Two Helices Against a PepSY-like Protein: A Walk Through the Changes

The target is a putative beta-lactamase-inhibitor-like, PepSY-like domain-containing protein from Bacteroidota.

Target sequence: MKKLATMLFLFVGMTINAQESVVTQNELPQEAQSFIKKHFSQYTLDYIILDKEYFSSDDYTVRFSEGLKIEFNEKGEWTEIDGNYTEIPTEFISKNITSYVKAKFANTRIVKIEKGFFGTQEVKLSNGLELEFDSKGNFKRVDD

Starting design, a 63-residue minibinder: SEEELKLILKKEAFKIYQKIMKRLSALHKEAEEEDDEDAADALVEAAEEAHAIYKQIMALLSQ

Folding the sequences together gives this model.
């Protein structure tokens, strides 16, 4: 009846909050698969971790051999793209953001972008600055 | 058992956190529709603080 299901039941009385597993690309939500195909086709997929959390939404961490990381929520929407200090693709980033960076920090590259609450976005530049933008892509502040 | 009590408390903390975030999200949407940037920014800050408090509670319940 339940020795496989018993692994799940044995955890009910324990403090286990998260379960990580390696998954294949076909196990990503379709939106995440399409996003990778469209914008990251030059990168080589290394592995994918599905992180199931009992008291939070699940997420996927996609790692590429070049050192780039993409995090997706369970709907397949990206929440973080980290180039590991190398420039990331920017065609999916708001033009308000990319134009602001080009205008104010012309000698830098965007190496990381992260979504915050309610559509805010944080951008990390190659010079180490972190910039916050609102949901419309308008600049708010430099974070330290 | 203590483990069962901790699980109950984690479930309740999660429910409270979800209610707070749902309300903050709705208020943030209203602030954006009214172009109230100060309110929208304050609501983002409130969400960050609520999330940080939630993480602290979950960490205490997981030791």
């Amino acid at each position: 009846m339940k020795k496989l299901a018993t692994m799940l039941f044995l955890f009910v009385g324990m403090t286990i909050n998260a379960q990580e597993s390696v998954v294949t690309q076909n196990e990503l939500p379709q939106e995440a698969q399409s996003f990778i195909k469209k914008h990251f086709s030059q990168y080589t997929l290394d592995y994918i971790i599905l992180d199931k959390e009992y008291f939070s939404s699940d997420d996927y961490t996609v790692r590429f051999s070049e050192g780039l990381k993409i995090e997706f929520n369970e709907k397949g929407e990206w929440t973080e793209i980290d180039g590991n200090y190398t420039e990331i693709p920017t065609e999916f980033i708001s033009k308000n953001i990319t134009s602001y960076v080009k205008a104010k920090f012309a000698n830098t590259r965007i190496v990381k972008i992260e979504k915050g609450f309610f559509g805010t976005q944080e951008v990390k530049l190659s010079n180490g600055l972190e910039l916050e933008f609102d949901s419309k892509g308008n600049f708010k502040r430099v974070d330290d | 058992s203590e483990e069962e009590l901790k699980l109950i408390l984690k479930k309740e903390a999660f429910k409270i956190y979800q209610k707070i975030m749902k309300r903050l999200s709705a208020l943030h949407k209203e602030a954006e529709e009214e172009d109230d940037e100060d309110a929208a920014d304050a609501l983002v800050e409130a969400a960050e603080e609520a999330h940080a408090i939630y993480k602290q509670i979950m960490a205490l319940l997981s030791q």

Every structure here, and every gain, loss or absence of effect, is a computed estimate; none has been measured.

1. The first candidate is A39L, on helix 2 of the binder. It is computed to be neutral, so the working design stays as it is. Neither A39 nor the new L39 has a steady contact with the target, so the added bulk probably has nothing to press against. Elsewhere, binder K10 loses a hydrogen bond to target N17 and binder K11 loses its contact with target Y54, with no visible cost in the prediction.

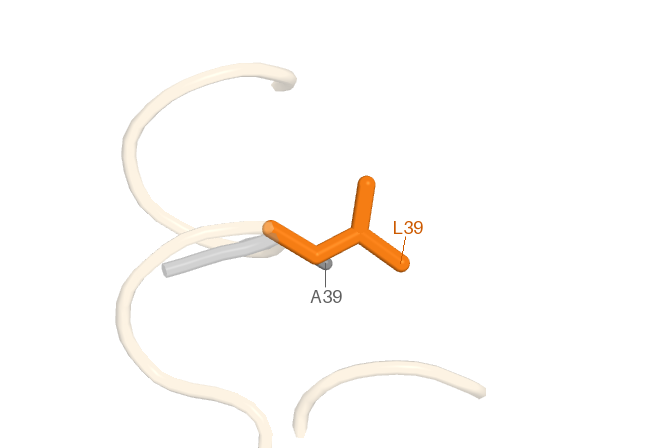
A39L, with the old side chain in gray and the new one in orange; no target residue, which would be blue, is close enough to be drawn. In every panel, a dashed line is a polar contact in that particular model; the text follows the consensus of the predictions, so the two can differ.

2. Now H28W, on helix 1. Predicted binding is essentially unchanged, and the change is not kept. Histidine 28 lies against target F118, and so does the tryptophan that replaces it. Both side chains are aromatic, which may be why the swap is tolerated. The larger ring brings no net gain, and contacts are lost around it: binder L24 no longer touches F118, and K10 and K11 lose N17 and Y54 of the target.

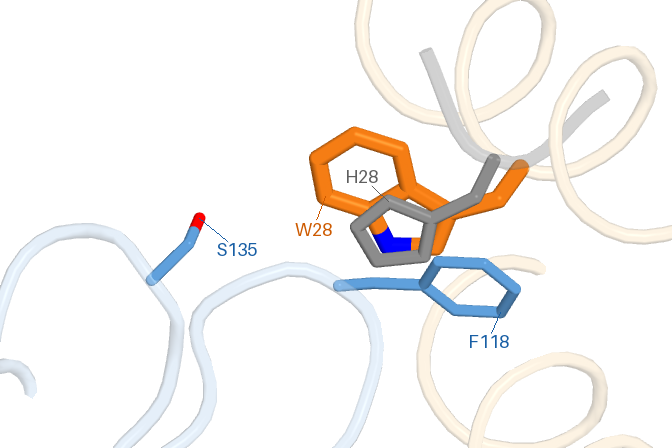
H28W, shown with target residues F118 and S135.

3. The next candidate is K11L, also on helix 1. The modelled interaction gets stronger, and L11 enters the working design. Lysine 11 lies across target Y54 and F55; leucine keeps only F55. The pose shifts, and the hydrogen bond from binder K10 to target N17 disappears. So the gain comes with fewer listed contacts, not more. A likely reason is that a nonpolar side chain suits the aromatic face of F55 better than a charged one does.

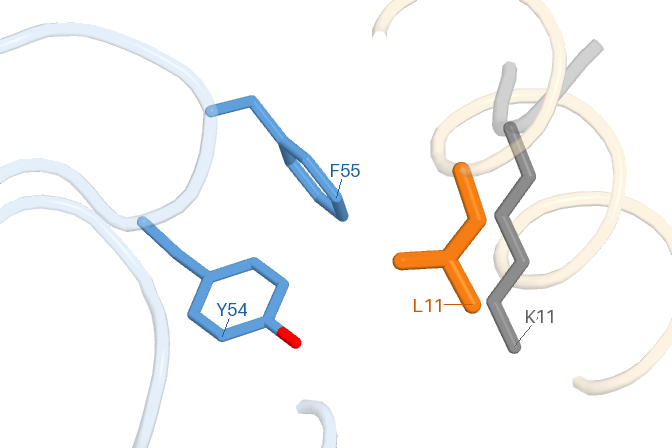
K11L, shown with target residues Y54 and F55.

4. From here the changes are made on the design carrying L11. Candidate four is E48D, on helix 2, and it is computed to be unfavorable, so E48 remains. Both acids rest on target F117. Glutamate also sits near target E132, a like-charge pairing that is no longer seen with aspartate, yet the prediction still worsens. Perhaps the shorter side chain covers F117 less well. Binder L7 also moves from target F55 to V12, while L11 gains F11.

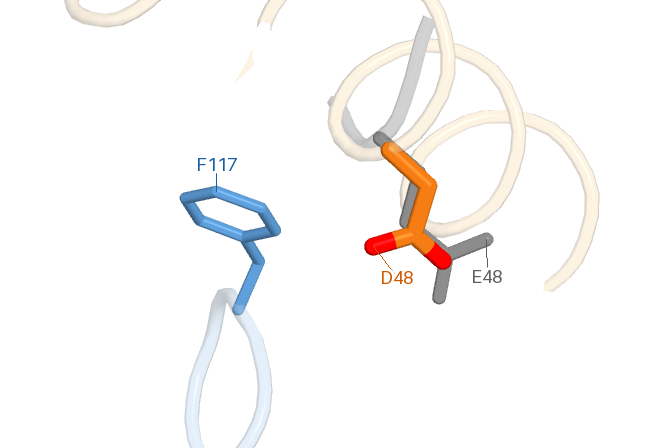
E48D, shown with target residue F117.

5. Two changes arrive together on helix 1: K10M/E32V. Predicted binding is stronger, and both are carried forward. Residue 10 stays against target F55 but trades a charged side chain for a nonpolar one, which plausibly suits that ring. At the other end of the helix, E32 gives up a hydrogen bond to target S135, and V32 only grazes S135 and K136. The pair was scored as one, so the gain can't be assigned to either change.

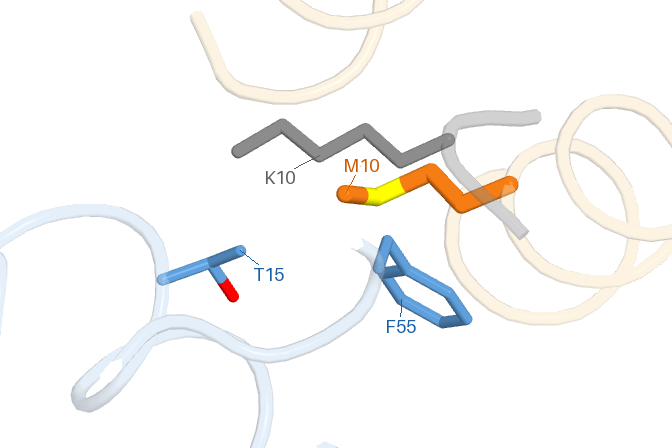
K10M, shown with target residues T15 and F55.

6. The working design now has M10, L11 and V32. The next candidate, F14Y/S25K, stays on helix 1. The modelled interaction holds level, and neither change is kept. Tyrosine 14 lies on target F55 just as phenylalanine does, and lysine 25 still touches target F118 as serine does. Keeping an aromatic ring at 14 may be what matters there, with the extra hydroxyl adding nothing visible.

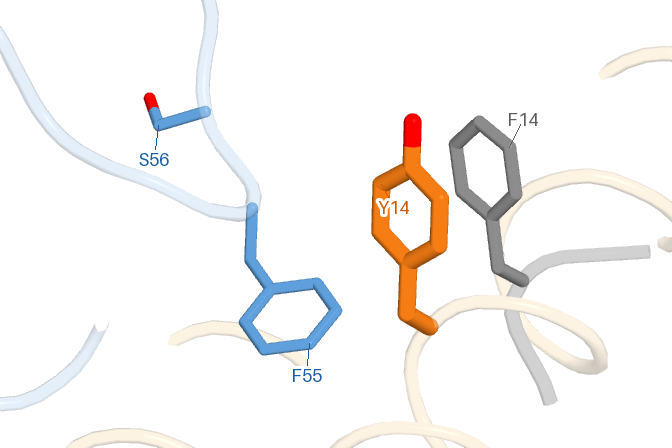
F14Y, shown with target residues F55 and S56.

7. Near the start of helix 1 comes L7F, on its own. It is computed to make no real difference, and L7 stays. The contacts, though, change a good deal: leucine touches only target F11, while phenylalanine reaches L8, F11, V12 and F55. Against that, binder D41 on helix 2 loses its packing on target K140. One reading is that the loss offsets the larger nonpolar contact.

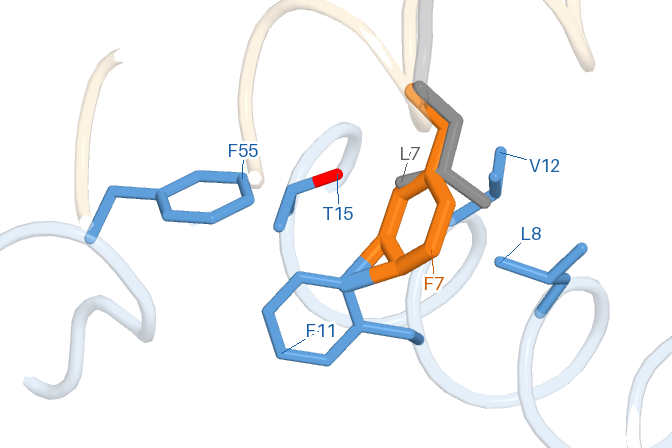
L7F, with the old binder laid onto the new pose, shown with target residues L8, F11, V12, T15 and F55.

8. Toward the end of helix 2 we try M58I. No change in predicted binding to speak of, and methionine 58 remains. Both side chains are nonpolar and both lie against target F55, so the like-for-like result is no great surprise.

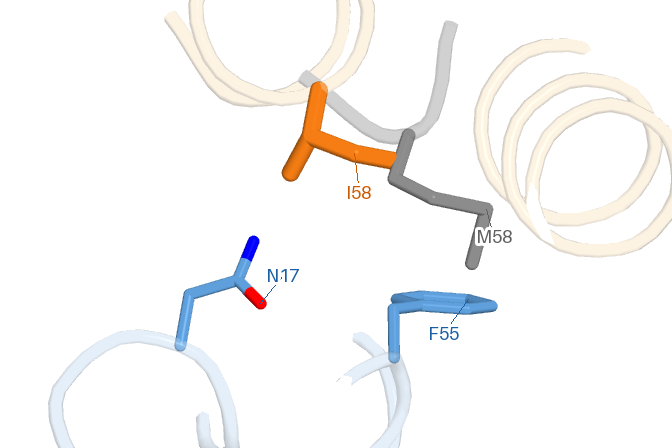
M58I, shown with target residues N17 and F55.

9. Back to position 28 on helix 1, this time with H28V. Predicted binding is much weaker, and H28 stays. Valine still touches target F118, so the contact list doesn't account for so large a drop. Valine does lack both the aromatic ring and the polar group of histidine, which may matter here. Binder E37 also ends up near target D134, an unhelpful meeting of two negative charges.

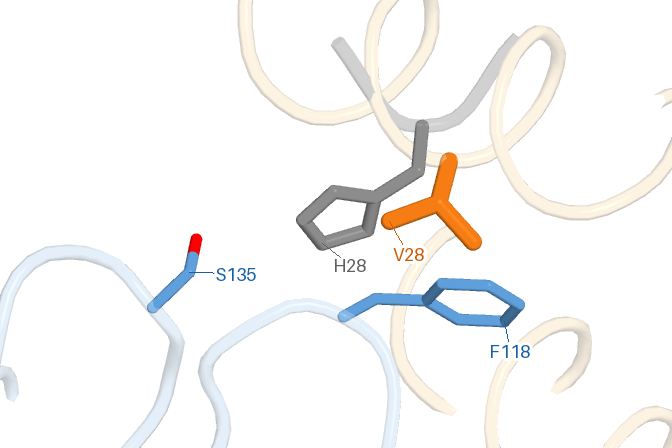
H28V, shown with target residues F118 and S135.

10. The tenth candidate is L24I/V32E, both on helix 1. The pair is computed to be unfavorable, and the working design is unchanged. Isoleucine 24 keeps the contact with target F118. Glutamate 32 regains the hydrogen bond to target S135 that valine lacks, yet the prediction does not improve. That bond is evidently not enough to lift this pair, though which of the two changes does the harm is left open.

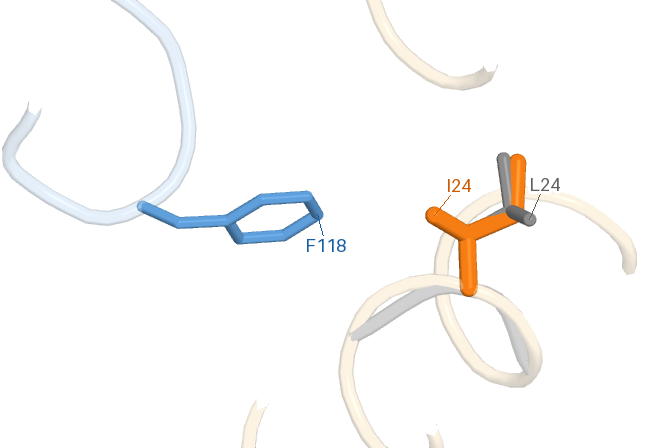
L24I, with the old binder laid onto the new pose, shown with target residue F118.

11. Next, S25K/H28N, two neighboring positions on helix 1. The modelled interaction stays about where it was, and neither change is adopted. Both old side chains touch target F118, and so do both new ones. Asparagine is polar, as histidine is, which may help it pass where valine at 28 does not; still, lysine 25 is present too, so position 28 isn't tested alone.

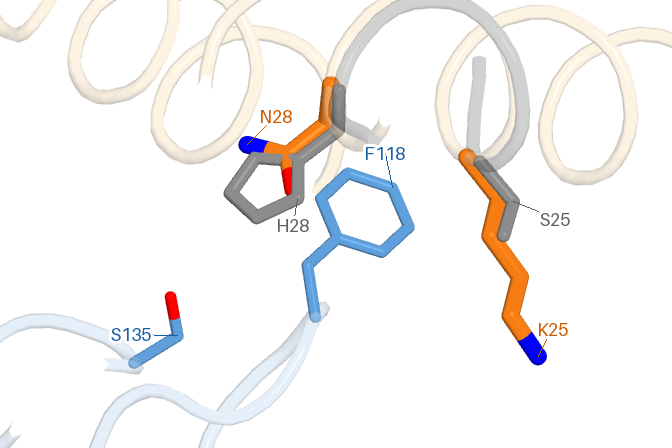
S25K/H28N, shown with target residues F118 and S135.

12. Phenylalanine returns at position 7, now with a partner on helix 2: L7F/E45K. Predicted binding is stronger, and both join the working design. F7 lies against target L8, V12 and F55, a nonpolar setting that suits it. K45 sits near target R141, where like charges should repel, and binder D41 loses its salt bridge with target K140. Since L7F alone is level, the gain seems to need K45, but the contacts don't show why.

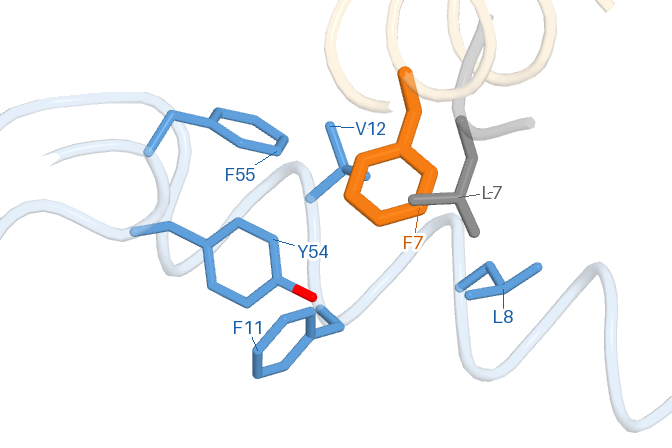
L7F, shown with target residues L8, F11, V12, Y54 and F55.

13. The working design now carries F7, M10, L11, V32 and K45. The change is A47K, on helix 2. It is computed to be strongly unfavorable, and A47 stays. Alanine 47 fits against target F117 and F118. With lysine the model settles on no pose worth trusting, so its contacts can't be read. A long, charged side chain is probably a poor replacement for a small one beside two aromatic rings.

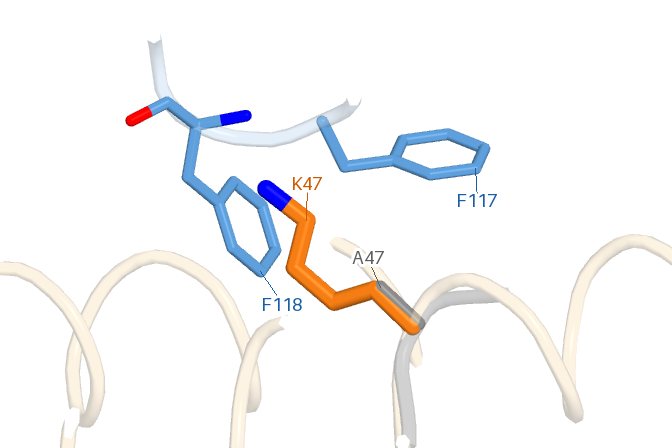
A47K, with the variant laid onto the earlier design's pose, shown with target residues F117 and F118.

14. Two helix 2 changes follow, E37Q/V44I. The modelled interaction gets much weaker, and neither is kept. Isoleucine 44 touches target T120, as valine does, and residue 37 goes from grazing target K140 to no steady contact. Binder D41 regains a salt bridge with K140 but no longer packs on it, and M10 loses target I16. These modest shifts don't explain a drop of this size.

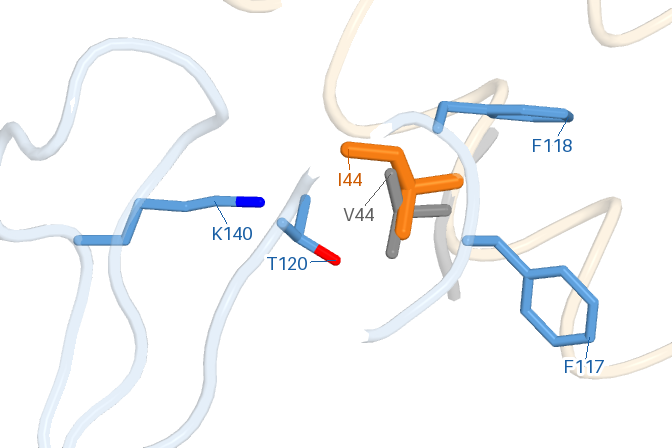
V44I, shown with target residues F117, F118, T120 and K140.

15. Candidate fifteen is M21W/L43V, one change on each helix. Predicted binding is far weaker, and the working design holds. Tryptophan 21 stays on target F117, and V43 grazes F118 much as leucine does. The losses lie elsewhere: binder M10 leaves target I16, L24 leaves F118, and D35 loses its salt bridge with K136. Tryptophan's bulk may disturb the fit, but the pair doesn't separate the two effects.

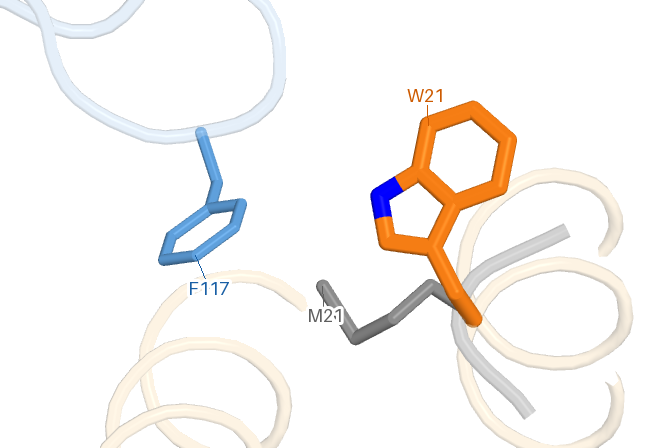
M21W, shown with target residue F117.

16. Now F7N/A47I, again one change on each helix. The pair is computed to be strongly unfavorable, so F7 and A47 both stay. F7 lies among target L8, V12 and F55, and A47 against F117 and F118. The variant gives no dependable pose, so there are no new contacts to compare. A polar asparagine is likely a poor match for that nonpolar pocket, but isoleucine 47 may share the blame.

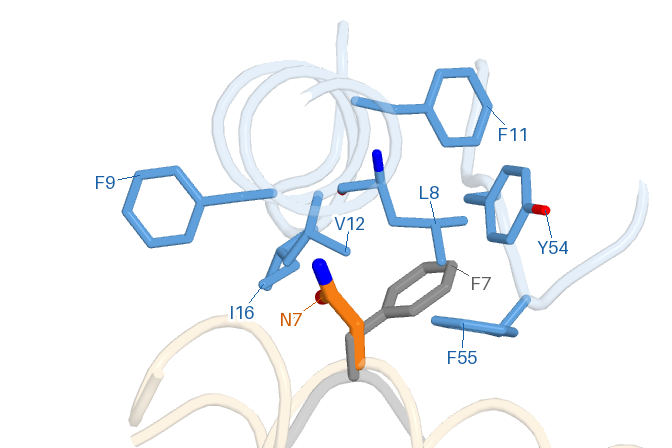
F7N, with the variant laid onto the earlier design's pose, shown with target residues L8, F9, F11, V12, I16, Y54 and F55.

17. At the beginning of helix 1, with a second change further along, comes E4I/S25T. Predicted binding is weaker, and neither change is carried forward. Glutamate 4 packs against target A5; isoleucine lets go of it and only brushes F9. Threonine 25 keeps serine's contact with target F118. The lost A5 contact is a possible cause, though the pairing leaves it unproven.

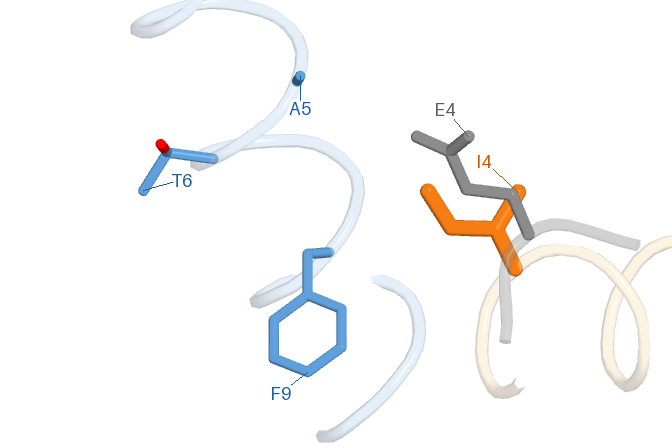
E4I, shown with target residues A5, T6 and F9.

18. Position 4 comes up again in E4F/H28T, both on helix 1. The modelled interaction gets weaker, and the working design stands. Phenylalanine 4 makes a fuller contact with target F9 but, like isoleucine, gives up A5. Threonine 28 still touches target F118. An aromatic pairing with F9 is evidently not enough to rescue this candidate; which change costs more can't be told.

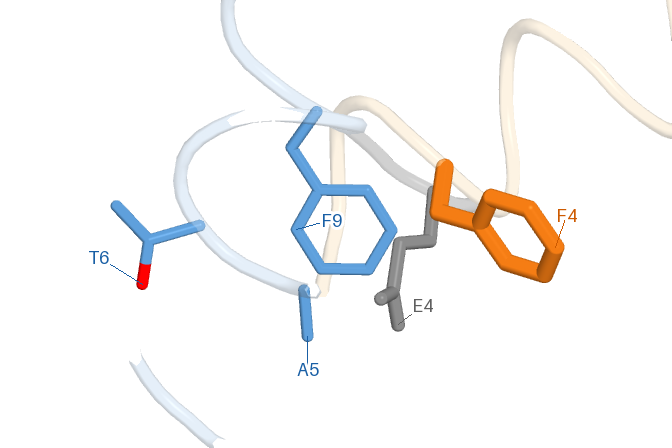
E4F, shown with target residues A5, T6 and F9.

19. The last candidate is M21E/D41R, one change on each helix. It is computed to be strongly unfavorable, and it is not kept. Glutamate 21 leaves target F117 and merely grazes F118. Aspartate 41 packs on target K140 and forms a salt bridge with R141; arginine instead sets positive charge against positive. Both swaps look poorly matched to their surroundings, and their shares can't be separated.

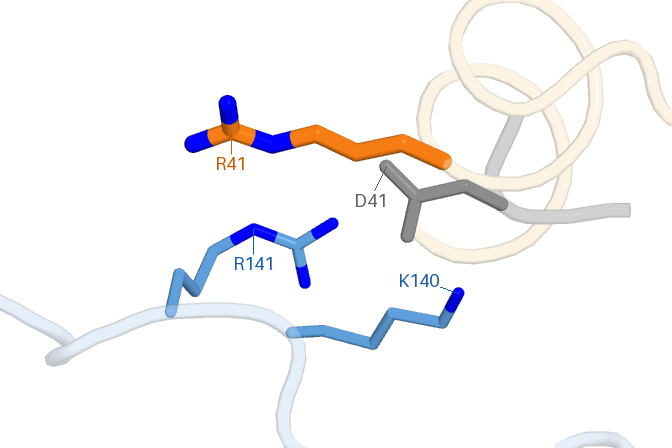
D41R, shown with target residues K140 and R141.

The best design overall is therefore the one from candidate twelve, which differs from the start by L7F, K10M, K11L, E32V and E45K. Its predicted binding is far stronger than the starting design's, and its modelled interface is a confident one.

Final design: SEEELKFILMLEAFKIYQKIMKRLSALHKEAVEEDDEDAADALVKAAEEAHAIYKQIMALLSQ

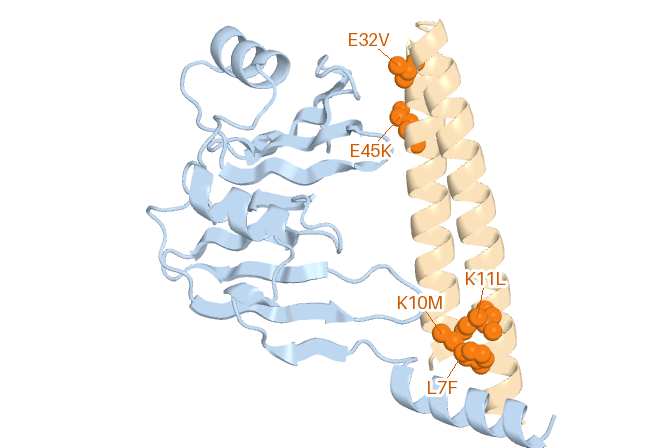
The whole final complex, with the target in pale blue, the binder in pale orange, and the side chains that differ from the start as orange spheres.

So what does this target want from a binder? The predictions favor a nonpolar stretch on helix 1 facing target F55 and its neighbors L8, V12 and I16. Leucine at 11 has the clearest support, since it was tested alone. Methionine at 10 and phenylalanine at 7 fit the same pattern, but their gains came in pairs. Position 14 accepts either phenylalanine or tyrosine, and position 58, on helix 2, either methionine or isoleucine.

Around target F117 and F118 the fit looks tighter. The predictions favor a small alanine at 47, and lysine there is best avoided. They favor glutamate over the shorter aspartate at 48, and methionine at 21, where both replacements fared badly in pairs. At 28, histidine or tryptophan is favored and valine is not.

Near target K140 and R141, an acid at 41 makes sense, and arginine is a poor bet. Lysine at 45 is the caution against reading charge too simply: it belongs to the best design despite sitting near R141. At 4, glutamate is favored over the two nonpolar replacements, again with the doubt that each came with a partner.